# Redesigning a nanobody against the quinol monooxygenase YgiN

Target, YgiN from Microbacterium sp. SLBN-154 (possibly one domain of it): MGEIHLAGELECATEEEAQVVRLLLPEHLRLTRAEVGCVSFEVVATDNPRIWSVEERFADQAVFESHQRRVASSEWGRATAGITRRYSVTGLAG

Starting nanobody (VHH): EVQLVESGGGLVQAGGSLGLSCSASGLTSNILFMGWYRQAPGKQREFVARIYIDGIELYADTVKGRFTISRDNAKNTVYLQMNSLKPEDTAVYYCSSETIDGRDYWGQGTLVTVSS

Predicted structure:
Amino acid sequence: MGEIHLAGELECATEEEAQVVRLLLPEHLRLTRAEVGCVSFEVVATDNPRIWSVEERFADQAVFESHQRRVASSEWGRATAGITRRYSVTGLAG
Amino acid sequence: EVQLVESGGGLVQAGGSLGLSCSASGLTSNILFMGWYRQAPGKQREFVARIYIDGIELYADTVKGRFTISRDNAKNTVYLQMNSLKPEDTAVYYCSSETIDGRDYWGQGTLVTVSS
């Protein structure tokens, strides 16, 4: 299994952070799902209006790291950099 | 010029704790990840922990539950808190970083010695 599987939560500390997520998430989903090697990418609102459930699958570590590089240079990445992420990941090697 | 400088190494008794830090200078805010590797005498360098720009943490199985990596983004500094240390943790600990443009940087290393 070379697939990378990430799961967890995006936890906004303030309503301002949550509004940024709501504004930018649709384009972030579209761009990520268009990346070569993105197997699946789900970011779904929970009952808590400040918390999103996250589940991501990428074909391999190189694909995952390419995704990270694109996000770092994206509007989503810049605007959400301070938002708490509580993730677990499998498939990555050191 | 990019420099990574480790500090916090030293001698500690088994069961003890030690905190390492790594300060990056000359970098922009374009880090993909920072992390720690270690190398014991006569052995291959091995992965210890990594933290990605978005906060994803990765740990070697041998340190899970005992070591915690963290980062202060404002200071471009990564920390490694090492608890419940064992003699097997004795090594030179290296800070490393990869930037989003794919460049790798390494520190000079800091020695951690865990005695029984």

The site on the target combines a helical face (Phe64, Glu65, Gln68, Arg69), strand residues (Leu6, Tyr87, Val89) and the C-terminal tail (Leu92 to Gly94). The nanobody's CDR2 spans all three, while CDR1 and CDR3 meet the helix. Numbering is sequential along each chain, without an antibody scheme. All structures and outcomes here come from computer predictions judged at the interface, not from measurements.

## 1. Position 54 in CDR2

D54T ranks better than the starting design and becomes the current lead. The binder's Asp54 hydrogen-bonds to target Gln68. Threonine keeps that bond and also packs against target Gln68 and Val71. Its methyl group probably suits this partly nonpolar spot, and its hydroxyl is easier to bury than a carboxylate.

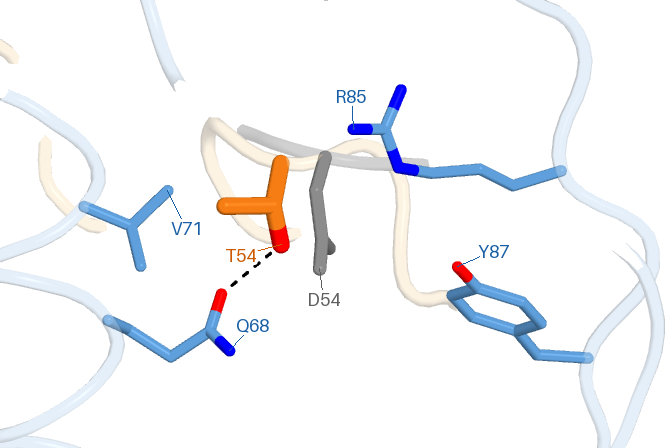
D54T, with the old side chain in gray, the new one in orange, and target Gln68, Val71, Arg85 and Tyr87 in blue. Throughout, dashed lines are the polar contacts of just the one model drawn; some don't hold up in repeat predictions, and the text doesn't count them.

## 2. Positions 52, 56 and 58

Y52S+I56N+L58F is predicted to be strongly deleterious, and the model cannot place the binder reliably. In the current lead, Tyr52 lies against the target helix and hydrogen-bonds to its Glu65, while Ile56 covers target Leu6, Phe64 and Tyr87. Small polar replacements plausibly remove too much of this core. The effect of L58F, beside the target's tail, cannot be separated out.

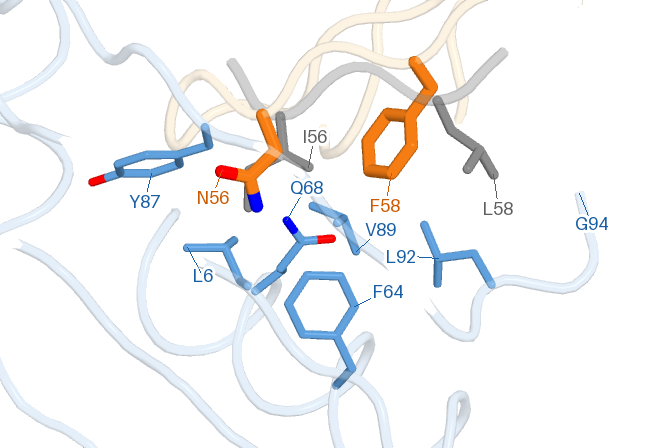
I56N and L58F with target Leu6, Phe64, Tyr87, Val89 and Leu92.

## 3. Positions 58, 100 and 103

With L58F+I100E+R103N the modelled interaction gets stronger, and all three swaps are carried forward. The binder's Leu58 touches only target Leu92, whereas the broader phenylalanine also reaches Val89 and Ala93. In CDR3, Glu100 gives up a backbone hydrogen bond to target Arg69 but still rests against it, now with a complementary charge. Binder position 103 has no consistent contact before or after.

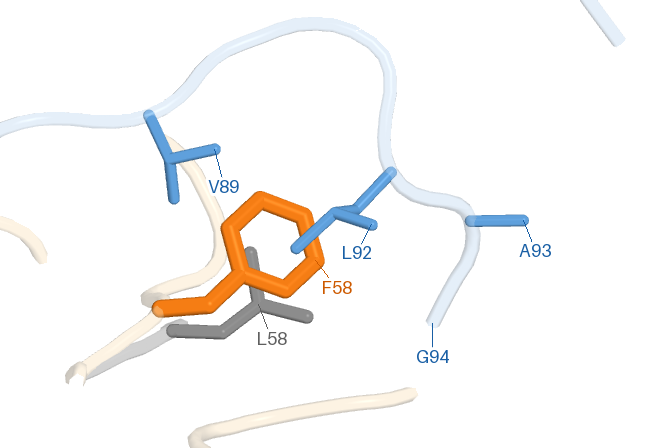
L58F with target Val89, Leu92, Ala93 and Gly94.

## 4. Positions 50, 54 and 100

R50Y+T54N+E100W ranks far worse than the current lead and yields no trustworthy pose. The swaps remove the binder's Arg50, which hydrogen-bonds to the backbone of target Ala93, along with Thr54's methyl group and the negative charge beside target Arg69. Two bulky rings might also crowd the interface, but no single cause can be identified.

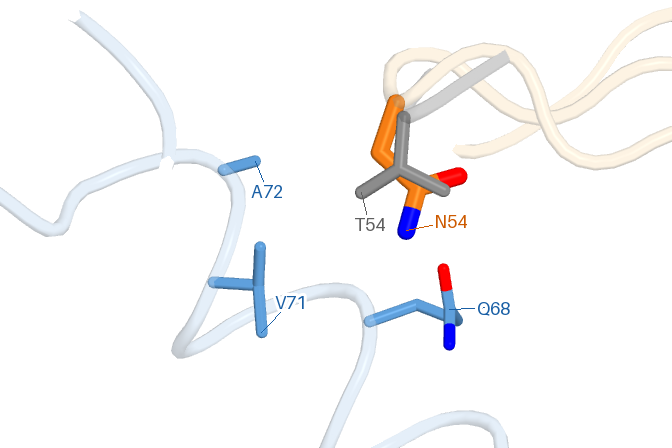
T54N laid onto the earlier design's pose, with target Gln68, Val71 and Ala72.

## 5. Positions 30, 32 and 33 in CDR1

N30S+L32F+F33K is expected to help, and this variant takes over as the current lead. The binder's Phe32 spreads across target Glu65, Gln68 and Arg69, of which leucine reaches only the first and last. Binder Phe33 merely grazes target Glu65, while lysine forms a salt bridge with it. Either change could account for the gain; position 30 stays out of regular contact.

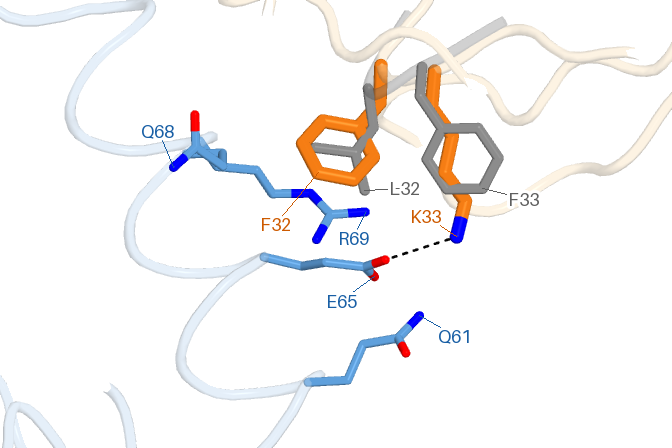
L32F and F33K with target Gln61, Glu65, Gln68 and Arg69.

## 6. Positions 52, 56 and 57

Y52G+I56F+E57I is predicted to hurt badly, leaving the binder's placement uncertain. Glycine removes the ring and hydroxyl that binder Tyr52 presents to target Phe64, Glu65 and Leu92. Phenylalanine keeps position 56 hydrophobic but may fit differently from isoleucine. The replaced Glu57 only brushes target Val89, so the other two swaps are the likelier causes.

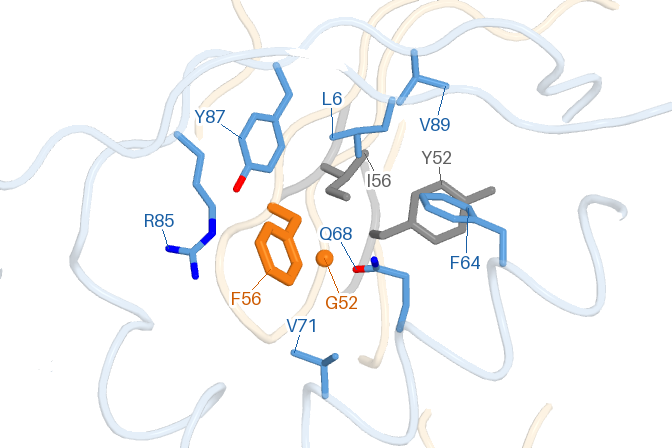
I56F and Y52G with target Leu6, Phe64, Gln68, Tyr87 and Val89.

## 7. Positions 32, 54 and 100

F32H+T54Y+E100S weakens the modelled interaction. The binder's His32 keeps phenylalanine's partners. Tyr54 trades the hydrogen bond to target Gln68 for one to Arg85, and binder Ile56 loses target Leu6 and Phe64, suggesting that the large ring displaces CDR2. Serine also removes the salt bridge that Glu100 makes with target Arg69 in the current lead.

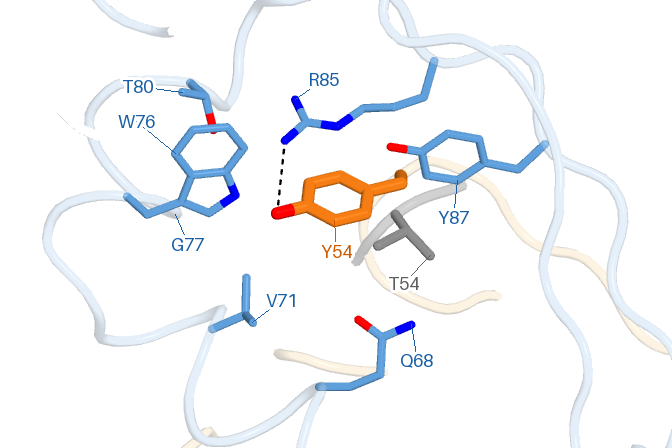
T54Y, with the old binder laid onto the new pose, beside target Gln68, Val71, Arg85 and Tyr87.

## 8. Positions 52, 54 and 58

Y52E+T54I+F58Y is predicted to be neutral, so the current lead stays. The binder settles into a shifted pose, with Glu52 scarcely reaching target Gln68 and Ile54 moving to target Ala72, Gly77 and Ala81. Binder Tyr58 now lies against target Phe64 and Tyr87 and hydrogen-bonds to Gln68, while framework Phe47 takes over target Val89 and Leu92. These new contacts appear to offset the lost ones.

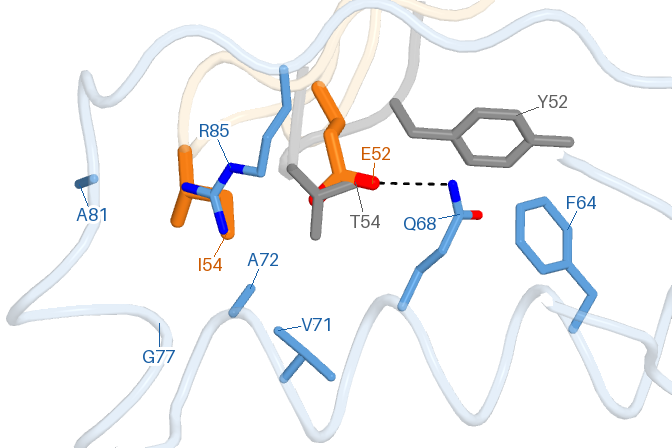
T54I and Y52E with target Phe64, Gln68, Val71, Ala72, Gly77 and Ala81.

## 9. Positions 33, 52 and 58

K33Q+Y52N+F58M ranks about level with the current lead and is not kept. The binder's Gln33 loses the salt bridge to target Glu65, and Asn52 makes almost no contact. The pose shifts again: binder Met58 covers target Leu6, Phe64 and Gln68, and Phe47 moves onto target Val89 and Leu92. The nonpolar patch stays covered, which may explain the tie.

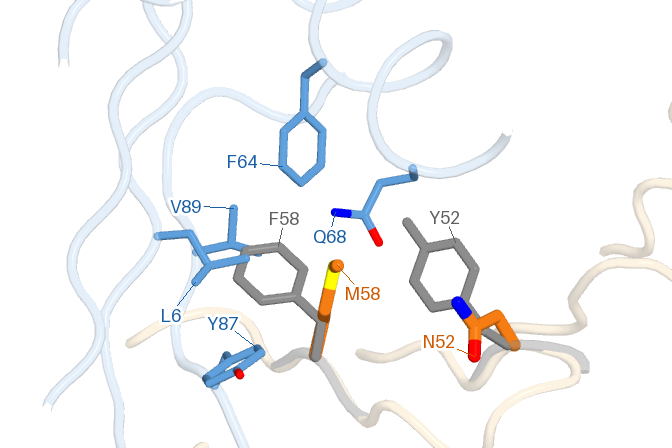
F58M and Y52N, with the old binder laid onto the new pose, beside target Leu6, Phe64, Gln68 and Tyr87.

## 10. Position 58 in CDR2

F58L ranks worse. The binder's leucine retains target Leu92 but falls short of Val89. Because this is a lone reversal, it shows that phenylalanine contributes in the current lead, probably by spanning both hydrophobic side chains.

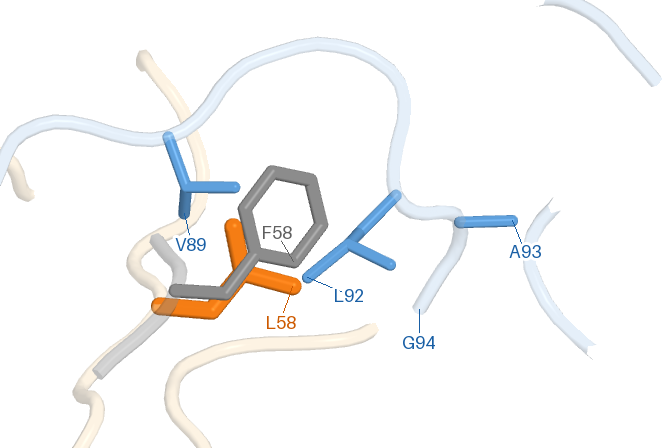
F58L with target Val89, Leu92, Ala93 and Gly94.

## 11. Positions 32, 33 and 54

Under F32L+K33R+T54D the modelled interaction gets much weaker. The binder's Leu32 touches only target Arg69, and Asp54 keeps the hydrogen bond to target Gln68 without threonine's packing. Binder Arg33 preserves the salt bridge to target Glu65 but brings its charge close to target Arg69. Thinner packing and repulsion may both contribute.

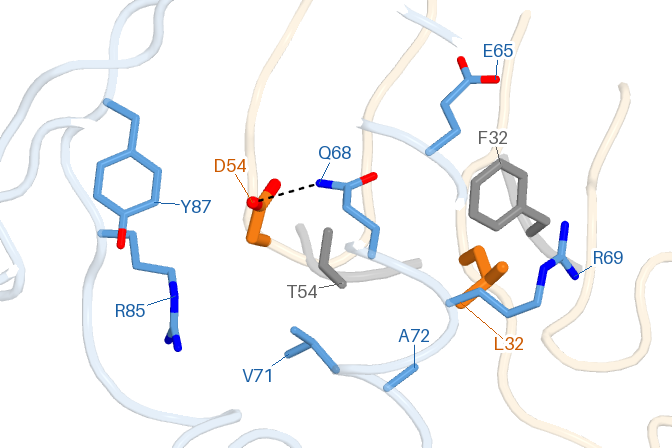
T54D and F32L with target Glu65, Gln68, Arg69, Val71 and Ala72.

## 12. Positions 32, 53 and 58

F32R+I53Q+F58I is expected to hurt severely. The binder's Arg32 loses target Glu65 and Gln68 and sits against target Arg69, a likely source of repulsion. Gln53 and Ile58 keep their predecessors' partners. Elsewhere, binder Glu98 loses its salt bridge to target Arg69, and Ile56 slips off target Leu6 and Phe64.

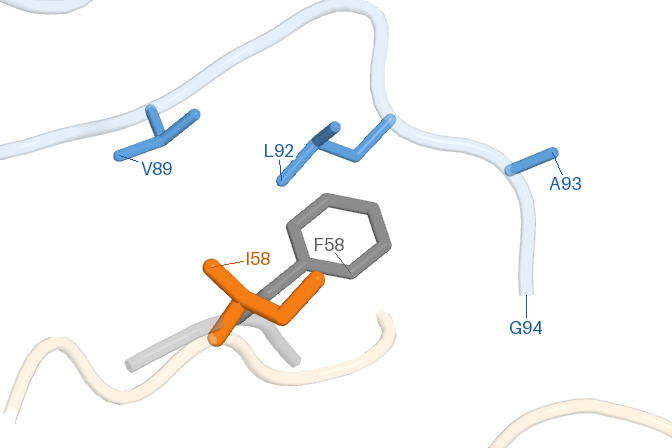
F58I with target Val89, Leu92, Ala93 and Gly94.

## 13. Positions 32, 33 and 100

F32L+K33Y+E100L falls far below the current lead in the ranking. The binder's Leu32 misses target Glu65, and Tyr33 hardly reaches it. Leu100 packs against target Arg69 and Ala72 and makes a backbone hydrogen bond to Arg69. That apparently cannot compensate for a smaller residue at 32 and two missing salt bridges.

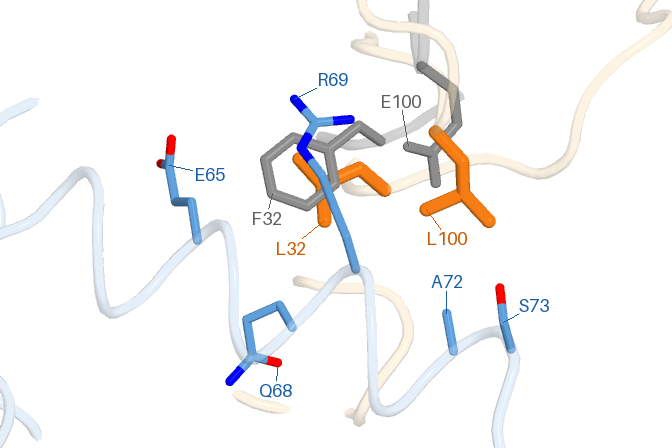
F32L and E100L with target Glu65, Gln68, Arg69 and Ala72.

## 14. Positions 52, 56 and 100

Y52N+I56V+E100D is predicted to be highly deleterious, and no dependable pose emerges. All three binder side chains shrink, which could cost packing around target Phe64 and reach toward target Arg69. Asn52 is tolerated in trial 9, where Ile56 remains and Met58 covers the patch, so the combination seems to matter.

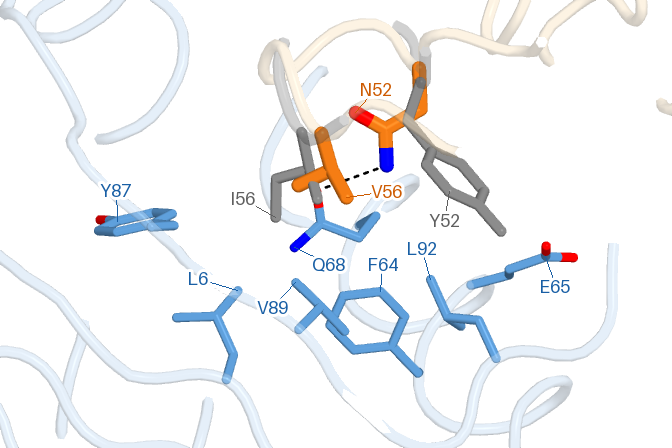
I56V and Y52N with target Leu6, Phe64, Glu65, Tyr87 and Leu92.

## 15. Position 58 in CDR2

F58V makes the modelled interaction weaker. The binder's valine still touches target Val89 and Leu92, so lost partners do not explain the result. It probably buries less surface than the ring does. Binder Glu98 also ends up near the like-charged target Glu65.

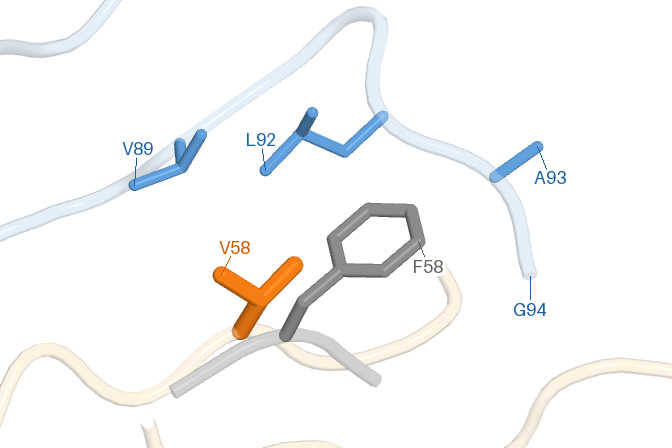
F58V with target Val89, Leu92, Ala93 and Gly94.

## 16. Positions 32, 56 and 58

F32L+I56V+F58K ranks much worse. The binder's Val56 keeps target Phe64 and gains Val89 but lets go of Leu6 and Tyr87. Lys58 hydrogen-bonds to the backbone of target Leu92 but no longer covers Val89, and Leu32 loses target Glu65. One added polar bond seems a poor exchange for this much packing.

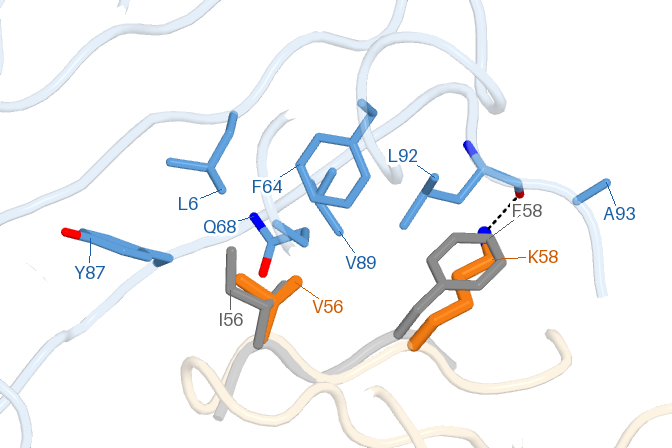
I56V and F58K with target Leu6, Phe64, Tyr87, Val89 and Leu92.

## 17. Positions 32, 54 and 100

F32L+T54N+E100L is predicted to be deleterious. The binder's Asn54 keeps the hydrogen bond to target Gln68 but loses Val71 and Ala72, and Leu32 again misses target Glu65. Leu100 trades the salt bridge with target Arg69 for packing and a backbone hydrogen bond. The drop is smaller than in trial 13, possibly because binder Lys33 remains.

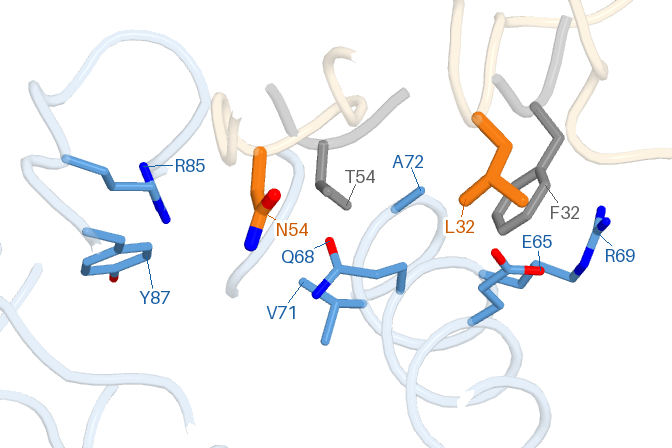
T54N and F32L with target Glu65, Gln68, Arg69, Val71 and Ala72.

## The final design

The best design is the one from trial 5, carrying N30S+L32F+F33K+D54T+L58F+I100E+R103N. It ranks far better than the start, and its interface is predicted with confidence.

Final sequence: EVQLVESGGGLVQAGGSLGLSCSASGLTSSIFKMGWYRQAPGKQREFVARIYITGIEFYADTVKGRFTISRDNAKNTVYLQMNSLKPEDTAVYYCSSETEDGNDYWGQGTLVTVSS

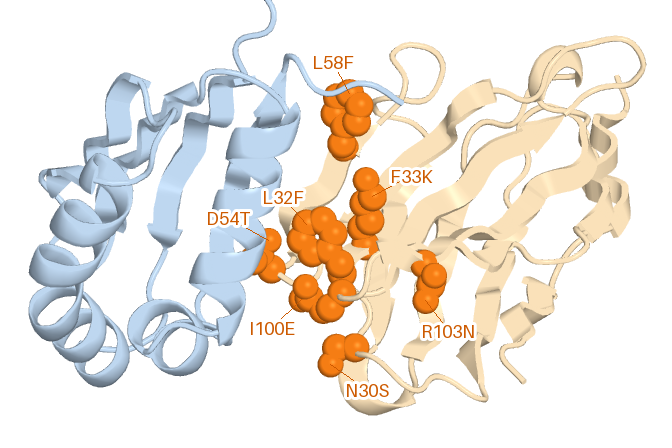
The final complex, with the target in pale blue, the binder in pale orange and the side chains that differ from the start as orange spheres.

## What this target wants

The predictions favor a hydrophobic CDR2 core. Binder Tyr52 and Ile56 cover the patch around target Phe64, and Phe58 spans target Val89 and Leu92, outranking both leucine and valine. At binder position 54 they favor threonine, which pairs a hydrogen bond to target Gln68 with packing against Val71 and Ala72. Binder Arg50, Tyr37 and Phe47 meet the end of the target's tail.

Along the target helix, the favored pattern is phenylalanine at binder position 32, lysine at 33 facing target Glu65, and glutamates at 98 and 100 facing target Arg69. This is less certain, since none of these positions is changed alone.

The predictions argue against smaller side chains at 58, aspartate at 54 and positive charge near target Arg69. Above all, they argue against replacing Tyr52 and Ile56 together, as no variant that does so retains a reliable pose.